# Antibody design notes: exodeoxyribonuclease 7 small subunit

The target is the exodeoxyribonuclease 7 small subunit from an unclassified member of the Caldilineaceae.

Target sequence: MEHNTESPTEQEQLPFEEAIRRLEQVVKDLESGDKTLDEALALYEEGKKLSALCDRYLQQAELKLKQWDDDATEVVDSYAEDTPI

Starting design (heavy chain, then light, each numbered sequentially from 1): VH: QVQLQQSGPELVRPGVSVKISCKGSGYNSTNEEMHWVKQSHAESLEWIGVILPDDGLKNYNQKFKDKATMTVDISSSTAYLELARLTSEDSAIYYCARSDYYSSVLAYWGQGTLVTVSS VL: DIVMTQTPKFLLVSAGDKVTITCKASQSIRPFVTWYQQKPGQSPKLLIYYGTNRGAGVPDRFTGSGYGTDFTFTISTVQAEDLAVYFCQQSYSTDYTFGGGTKVEIK

A model of the two together, with the target as the first chain:
């Protein structure tokens, strides 16, 4: 893999499932009990970033569901739907 | 380096609309949220809403839903905030802000755009 | 909407003093609180995110703590350059809200 000075514009697209998998691995590695303090601190920092990323994905999913619910409510209001037909 | 450059100050009369721009630079992102924040005075920050460029999702603070319209032009990395039917209550500094990739934390802020509504 | 009640509204302190600002959320927001500093004439600047994490380049004298509803922001040894308005903000819900701000002045 080519390495250069790290650029703030280079992005690694980490899908939700991979973020969850990596977070689970961080937890397992911390639980193993064979890490130095420095290694444990690095794993803890990585775990915080992955947890934040997972929460961001869940918040974005919630936003999408809110949009769909708002769209569905608008249709119902315009029709003035009563009890189920 | 991430930088957000906003359009210049606006002095307008009541009843018109204004459109503020926020151009991003120093990053290459398709998944980063753009937020807008109103500051009426030194101790008053109000979140206006967020727009996600990739899928066009928008979420507005209910207070601003009939006042503000957020759009984005992905090709120019420019976000827009349009404020309709301006009144003196709309006089404020308006900021754009972006979350970083890992969180919904407003890590990067534009310089602000002063909107003054006067008769 | 999640209400962020920020206290105090105003602090007048001497250089070297400890500054403590609190935010209370109207419901649990887990650690999803962010603290901003806004110096006169400037945009807000991120200091602390997710309750305790210092932003890039933020000096060690700025710390945050708390979880759930009660959050604390501390400047351990305030300096003249720390004159600013400080805000808390929650990002737990999809509708962000800010605290009312705390103006810190240095005498």
């Amino acid at each position: 893999m080519e390495h250069n000075t790290e650029s703030p514009t280079e992005q690694e697209q980490l899908p939700f499932e991979e973020a969850i998998r990596r977070l689970e691995q961080v937890v397992k590695d911390l639980e193993s009990g064979d890490k130095t303090l420095d290694e444990a601190l690095a794993l803890y920092e990585e775990g915080k970033k992955l947890s934040a990323l997972c929460d961001r994905y869940l918040q974005q999913a919630e936003l999408k569901l809110k949009q769909w619910d708002d769209d569905a409510t608008e249709v119902v209001d315009s029709y003035a739907e009563d009890t189920p037909i | 380096q991430v930088q957000l450059q906003q359009s210049g100050p606006e002095l307008v009369r009541p009843g018109v609309s204004v459109k503020i721009s926020c151009k991003g630079s120093g990053y290459n992102s398709t998944n980063e949220e753009m937020h807008w924040v109103k500051q009426s005075h030194a101790e008053s920050l109000e979140w206006i809403g967020v727009i996600l460029p990739d899928d066009g999702l928008k979420n507005y603070n209910q207070k601003f839903k009939d006042k503000a319209t957020m759009t984005v032009d992905i090709s120019s990395s420019t976000a827009y905030l349009e404020l309709a039917r301006l009144t003196s209550e709309d006089s404020a500094i308006y900021y754009c802000a972006r979350s970083d990739y890992y969180s919904s934390v407003l890590a990067y802020w534009g310089q602000g755009t002063l909107v003054t509504v006067s008769s | 909407d999640i209400v962020m009640t920020q206290t105090p509204k105003f602090l007048l302190v001497s250089a070297g003093d400890k500054v403590t600002i609190t935010c209370k959320a109207s419901q649990s927001i887990r650690p999803f609180v962010t603290w901003y500093q806004q110096k006169p004439g400037q945009s807000p600047k991120l200091l602390i995110y997710y309750g305790t994490n210092r932003g890039a380049g933020v000096p060690d004298r700025f710390t945050g703590s708390g979880y759930g509803t009660d959050f604390t922001f501390t400047i351990s040894t305030v300096q003249a350059e720390d004159l600013a308005v400080y805000f808390c903000q929650q990002s737990y819900s999809t509708d962000y809200t800010f605290g009312g701000g705390t103006k810190v002045e240095i005498k």

Every structure and every outcome below was computed by a model, and none was measured in an experiment.

Step 1. Heavy N28D/S103D placed an acid in each of two heavy-chain loops, CDR-H1 and CDR-H3. If the prediction had to be summed up in a word, it would be worse, and the starting design remained the current lead. Both replacements exchanged a neutral polar side chain for a negatively charged one. Neither the old nor the new design had a pose that could be trusted, so no contact explains the result.

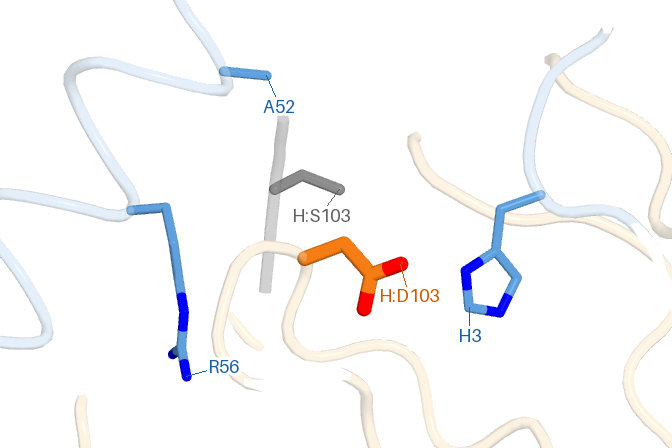
Close-up of heavy S103D, old side chain in gray and new one in orange, with target residues His3, Ala52 and Arg56 in blue. The close-ups each come from a single predicted structure, whose polar contacts are dashed; the text goes by what most predictions agree on, which may be fewer bonds.

Step 2. Heavy G26E/L57F and light Y50F/Y96I changed CDR-H1, CDR-H2, CDR-L2 and CDR-L3 together. Swapping them in was predicted to leave a weaker binder, so the starting design still led. The light-chain pair removed two tyrosine hydroxyls, and Y96I removed a ring as well. The pose was again too uncertain to read contacts from, and the four replacements cannot be told apart.

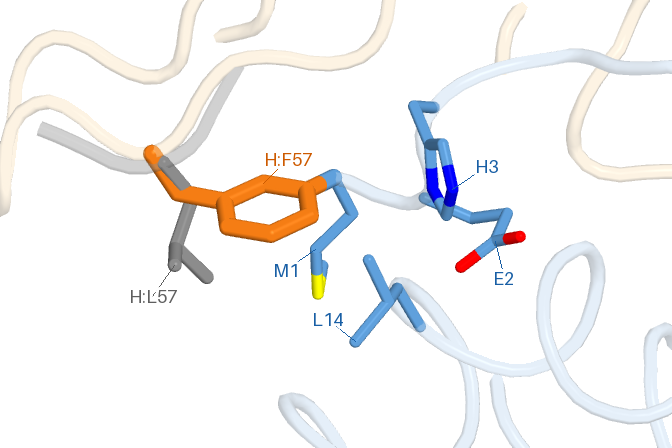
Close-up of heavy L57F, the old binder laid onto the new pose, with target residues Met1, Glu2, His3 and Leu14.

Step 3. Light P31F was a single replacement in CDR-L1. On the target it was a probable improvement, and it became the current lead. Pro31 had no dependable placement beforehand. In the new model, Phe31 lay against Lys48 and Ala52 on a target helix. A likely reason is that the large aromatic ring offered more nonpolar surface to bury there than proline did.

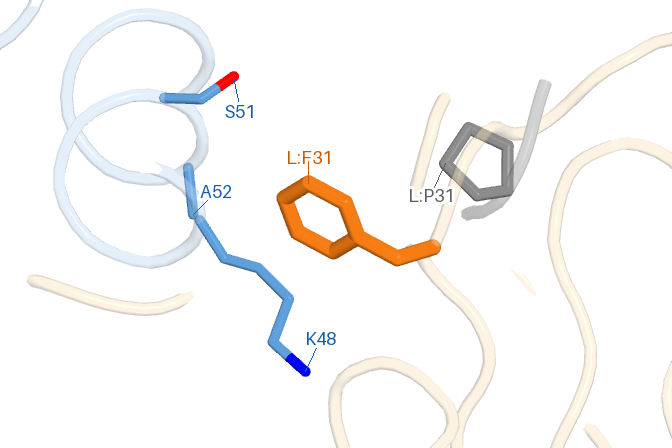
Close-up of light P31F, with target residues Lys48, Ser51 and Ala52.

Step 4. Heavy S29F and light T52D came next, in CDR-H1 and CDR-L2. Following them, the binder was predicted to bind the target more tightly, and the pair was carried forward. Light Thr52 had made a hydrogen bond to the target's Lys48. Asp52 made a salt bridge with that lysine, a natural match of opposite charges, though it also sat near the like-charged Glu45. Heavy residue 29 had no lasting contact before or after. The pose moved too: heavy Tyr102 gained packing against Tyr57, while heavy Leu52 lost Gln60 and light Tyr50 lost Lys48. The two replacements were not tested apart.

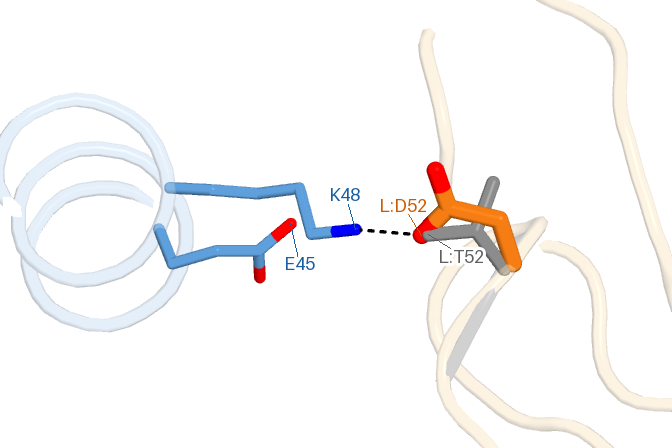
Close-up of light T52D, the old binder laid onto the new pose, with target residues Glu45 and Lys48.

Step 5. Heavy Y102W and light Y49N/S91R/Y92F altered CDR-H3, a light framework position and CDR-L3. Summed up in a word, the prediction was worse, and by a wide margin, so the step 4 design stayed in the lead. In that lead, heavy Tyr102 packed against Gln13, Leu53 and Tyr57 of the target. The backbones of light Ser91 and Tyr92 hydrogen-bonded to Gln59, and light Tyr49 only grazed Pro8 and Lys49. The new design had no reliable pose, so its contacts cannot show which replacement did the damage.

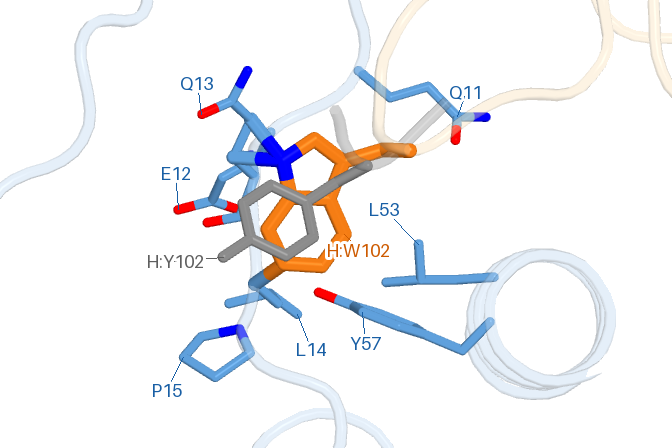
Close-up of heavy Y102W, with target residues Gln11, Glu12, Gln13, Leu14, Pro15, Leu53 and Tyr57.

Step 6. Heavy E32S/A107D and light N53D/T94I spanned CDR-H1, CDR-H3, CDR-L2 and CDR-L3. With all four swapped in, the model expected a stronger binder, which became the current lead. Light Asn53 had hydrogen-bonded to Glu45 and Lys48. Asp53 instead formed salt bridges with Lys48 and Lys49, at the price of lying near Glu45. Light Ile94 kept Thr94's packing on Gln59 and Leu63 and added Glu62. Heavy Asp107 stayed against Pro8 and gained a hydrogen bond to Ser7, and the backbone of heavy Tyr101 gained one to Gln60. Heavy residue 32 had no steady contact either way. The added charge pairing probably helped, but credit cannot be divided among the four.

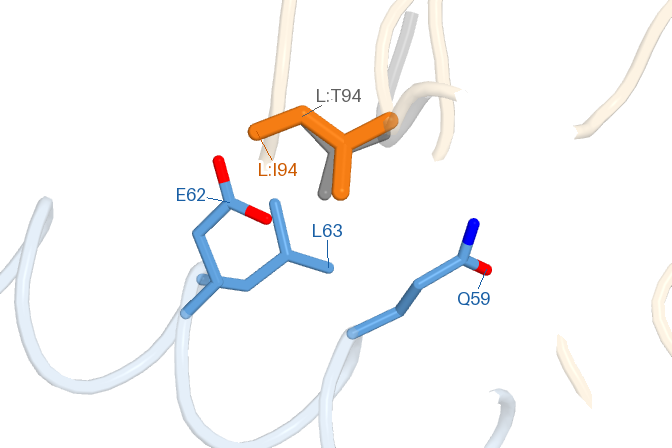
Close-up of light T94I, with target residues Gln59, Glu62 and Leu63.

Step 7. Heavy N31D was tried alone in CDR-H1. On the target it was a probable wash, and the step 6 design remained the current lead. Asn31 had made only glancing contact with Gln13, and Asp31 held no lasting contact. Elsewhere, heavy Leu52 settled against Leu63. With so little resting on residue 31, a near-neutral result is unsurprising.

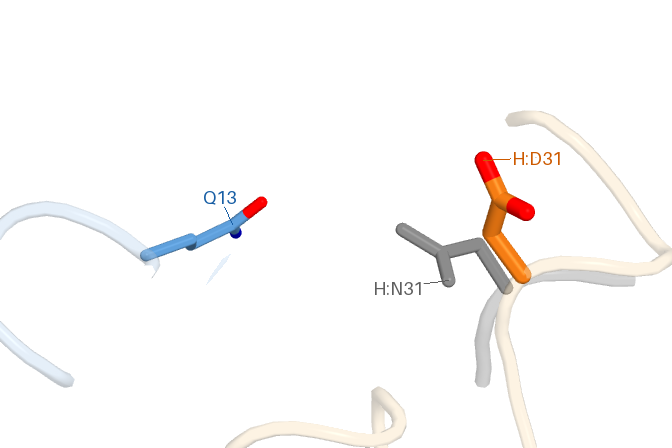
Close-up of heavy N31D, with target residue Gln13.

Step 8. Heavy D100T/S103Y and light F32H/D53N combined two CDR-H3 replacements with one each in CDR-L1 and CDR-L2. Following them, the binder was predicted to bind less tightly, and the step 6 design kept its place. Light Asn53 only brushed Lys48, where Asp53 had bridged Lys48 and Lys49; losing the negative charge is a plausible part of the cause. Light His32 gained a hydrogen bond to Asp55 but no longer packed on Ala52. Heavy Tyr103 gave up a backbone bond to Arg56 and packed on Ala52, while the backbone of heavy Thr100 picked up a bond to Arg56. The pose shifted, and heavy Tyr101 lost Gln60, heavy Tyr108 lost the backbone of Glu6, and light Phe31 lost Ala52.

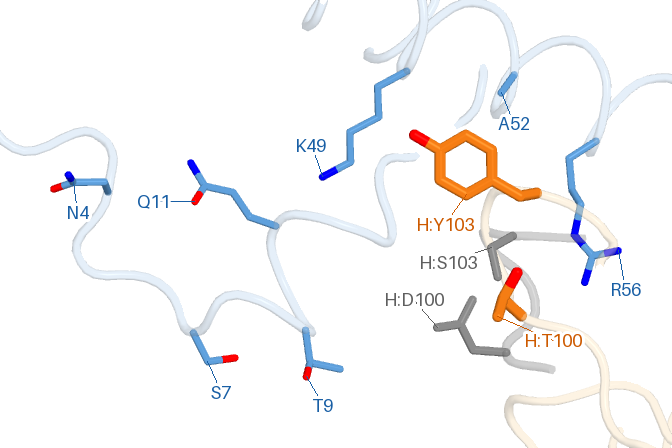
Close-up of heavy S103Y and D100T, with target residues Asn4, Ser7, Thr9, Gln11, Lys49, Ala52 and Arg56.

Step 9. Heavy V105I and light D52Q/I94E touched CDR-H3, CDR-L2 and CDR-L3. The word for this prediction was again worse, and the drop was large, so nothing was carried forward. Light Ile94 had packed on Gln59, Glu62 and Leu63. Glu94 found a salt bridge with Lys66 but sat close to Glu62, whose charge it shares. Light Gln52 traded the Lys48 salt bridge for a hydrogen bond to Glu45, and heavy Ile105 lost Thr9. The pose also shifted, costing contacts from heavy Tyr101, Asp107 and Tyr108. Giving up nonpolar packing and a charge pair together probably hurt, though the shares are unknown.

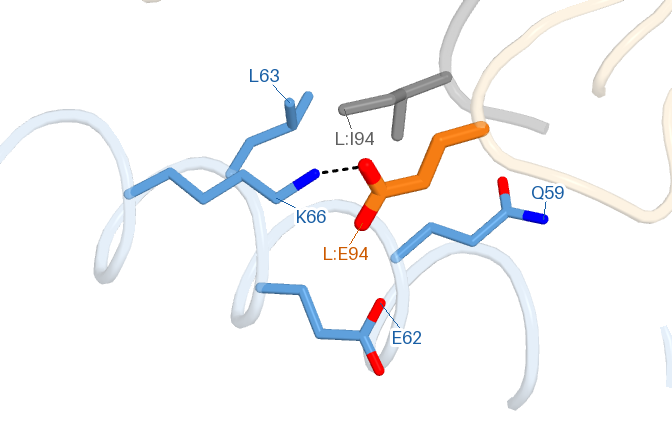
Close-up of light I94E, with target residues Gln59, Glu62, Leu63 and Lys66.

Step 10. Heavy S103E was a single replacement in CDR-H3. Swapped in, it was predicted to leave a binder on a par with the current lead, which was kept. The backbone of residue 103 hydrogen-bonded to Arg56 before and after, so the contact did not depend directly on the side chain. The pose shifted, with heavy Leu52 gaining Leu63 while heavy Asp107 lost Pro8 and light Ile94 lost Leu63. These gains and losses may roughly have cancelled.

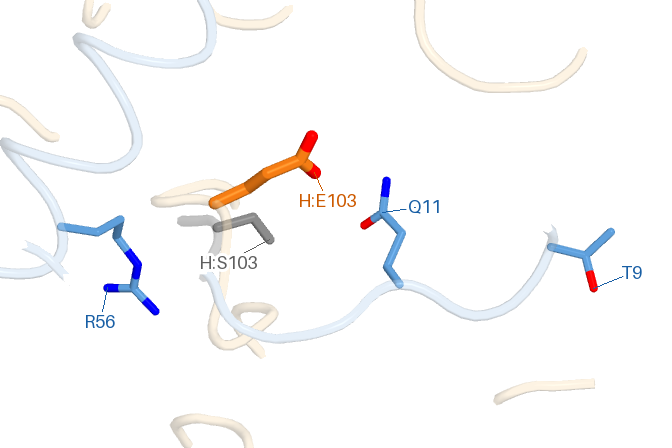
Close-up of heavy S103E, with target residues Thr9, Gln11 and Arg56.

Step 11. Heavy Y102I/Y108R and light Y49T replaced three tyrosines, two in CDR-H3 and one in the light framework. On the target this was a probable impairment, and a severe one; the step 6 design stayed in front. Heavy Tyr102 had packed on Gln13 and Leu53, and Ile102 kept only Gln13. Heavy Tyr108 had packed on Pro8 and bonded to the backbone of Glu6, while Arg108 held neither. Light Tyr49 had packed on Thr9 and bonded to the backbone of Glu10, and Thr49 lost both. Losing three aromatic rings at once probably stripped away much of the grip on the target's N-terminal loop, but no single tyrosine can be blamed.

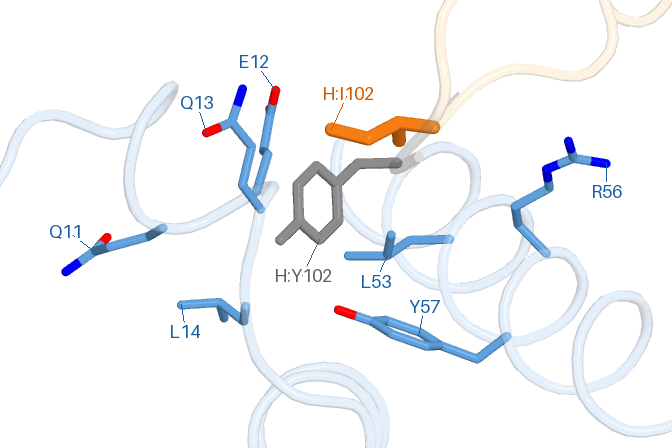
Close-up of heavy Y102I, with target residues Gln11, Glu12, Gln13, Leu14, Leu53, Arg56 and Tyr57.

Step 12. Heavy Y27N/E33D/N59Y and light S91T covered CDR-H1, CDR-H2 and CDR-L3. Following them, the binder was predicted to bind less tightly, so the lead did not change. Heavy Asp33 kept Glu33's salt bridge with Arg56, and light Thr91 kept its backbone bond to Gln59. Heavy Tyr59 still packed on Leu63 but exchanged Asn59's hydrogen bond to Lys66 for packing. Heavy Lys65 gained a salt bridge with Asp70 and light Tyr96 a hydrogen bond to Gln59, while light Ile94 lost Gln59 and Glu62. The contacts are mixed and do not settle the cause.

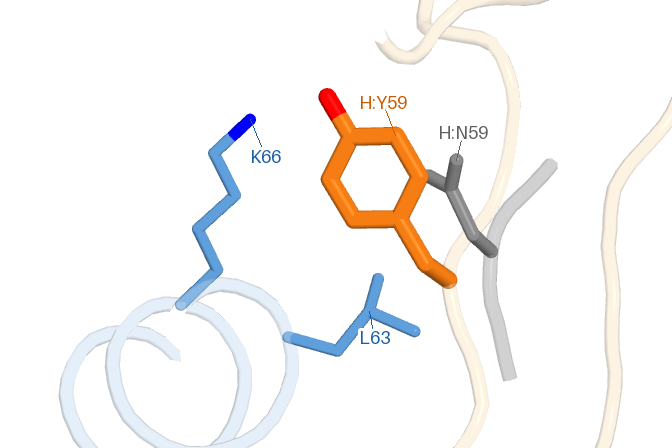
Close-up of heavy N59Y, with target residues Leu63 and Lys66.

Step 13. Heavy E33D/L57I/S99Q made one replacement in each heavy-chain loop. In a word, the prediction was better, and this design became the current lead. Asp33 again kept the salt bridge with Arg56, and Ile57 kept Leu57's packing on Leu63, Lys64 and Gln67. Ser99 had touched nothing steadily, whereas Gln99 packed on Arg56, perhaps because its side chain is longer. Heavy Leu52 also gained Leu63, Tyr101 gained Tyr57, and Arg98 gained a bond to the backbone of Glu6 as Tyr108 lost its own. The three were not separated.

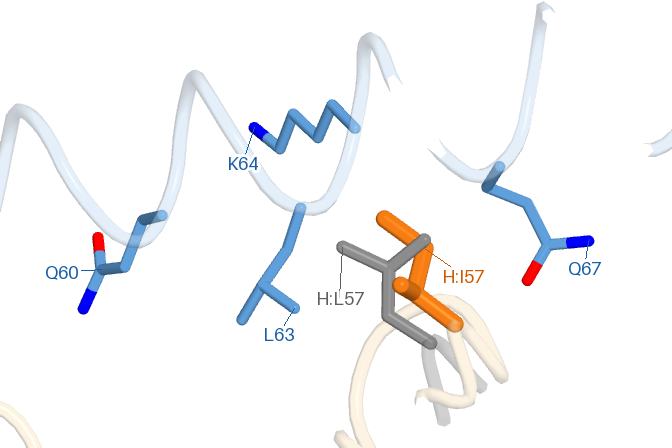
Close-up of heavy L57I, with target residues Gln60, Leu63, Lys64 and Gln67.

Step 14. Light R30Q was tested alone in CDR-L1. Swapped in, it was predicted to leave a binder about equal to the current lead, which stayed as it was. Arg30 had hydrogen-bonded to Ser51 and formed a salt bridge with Asp55; Gln30 held no steady contact. The contacts alone would have suggested a loss, so they do not explain the result.

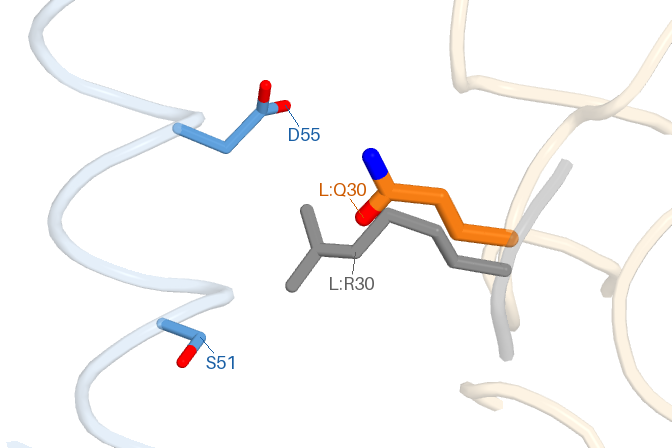
Close-up of light R30Q, with target residues Ser51 and Asp55.

Step 15. Heavy S103E/L106M and light F32H paired two CDR-H3 replacements with one in CDR-L1. On the target they were a probable impairment, and the step 13 design was retained. Light His32 bonded to Asp55 but lost Ala52, as in step 8; histidine's smaller, more polar ring may suit that nonpolar contact less well. Heavy Glu103 lost the backbone bond to Arg56 this time, and residue 106 touched nothing steadily in either design. In the shifted pose, heavy Arg98 lost Glu6 and heavy Asp107 lost Ser7 and Pro8, against gains by heavy Tyr102 on Glu12, light Phe31 on Ser51 and light Tyr49 to Lys49.

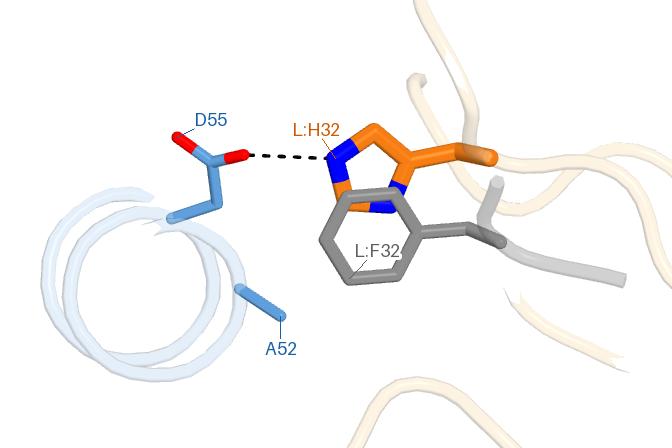
Close-up of light F32H, with target residues Ala52 and Asp55.

The best design overall was therefore the one from step 13. It was predicted to be far better than the start, with moderate confidence in its modelled interface.

Final design (heavy chain, then light): VH: QVQLQQSGPELVRPGVSVKISCKGSGYNFTNSDMHWVKQSHAESLEWIGVILPDDGIKNYNQKFKDKATMTVDISSSTAYLELARLTSEDSAIYYCARQDYYSSVLDYWGQGTLVTVSS VL: DIVMTQTPKFLLVSAGDKVTITCKASQSIRFFVTWYQQKPGQSPKLLIYYGDDRGAGVPDRFTGSGYGTDFTFTISTVQAEDLAVYFCQQSYSIDYTFGGGTKVEIK

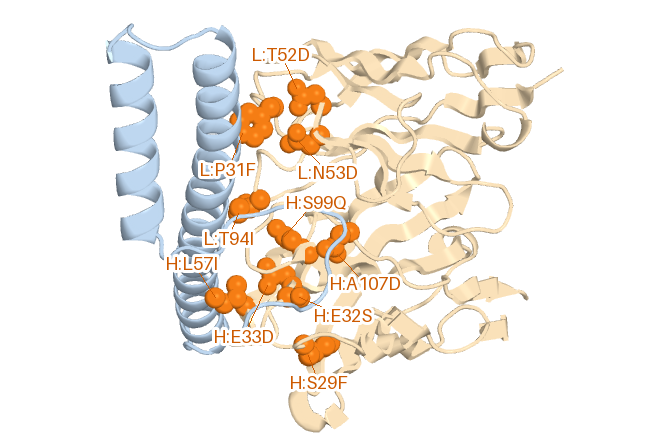
The whole final complex, target in pale blue and binder in pale orange, with the side chains that differ from the start shown as orange spheres.

What this target wants from a binder, as far as the predictions go, is a mix of nonpolar packing and well-placed negative charge. The clearest single lesson is light position 31, where phenylalanine against Lys48 and Ala52 was favored over proline on its own. Beside it, aspartates at light 52 and 53 face Lys48 and Lys49. Sets that added them were favored and sets that removed them were not, although other replacements always came along. Light 94 seems to want a nonpolar side chain such as isoleucine over Gln59, Glu62 and Leu63, and glutamate there is best avoided. On the heavy chain, Leu52 and Ile57 pack around Leu63, and an acid at 33 pairs with Arg56.

The target's N-terminal loop appears to favor tyrosines at heavy 102 and 108 and light 49, since the sets that replaced them fared much worse. Phenylalanine at light 32 looks safer than histidine, again only from combined changes. Heavy 31 and light 30 tolerated the one replacement each was given, and heavy 103 tolerated glutamate when it was changed alone, so these positions look less decisive.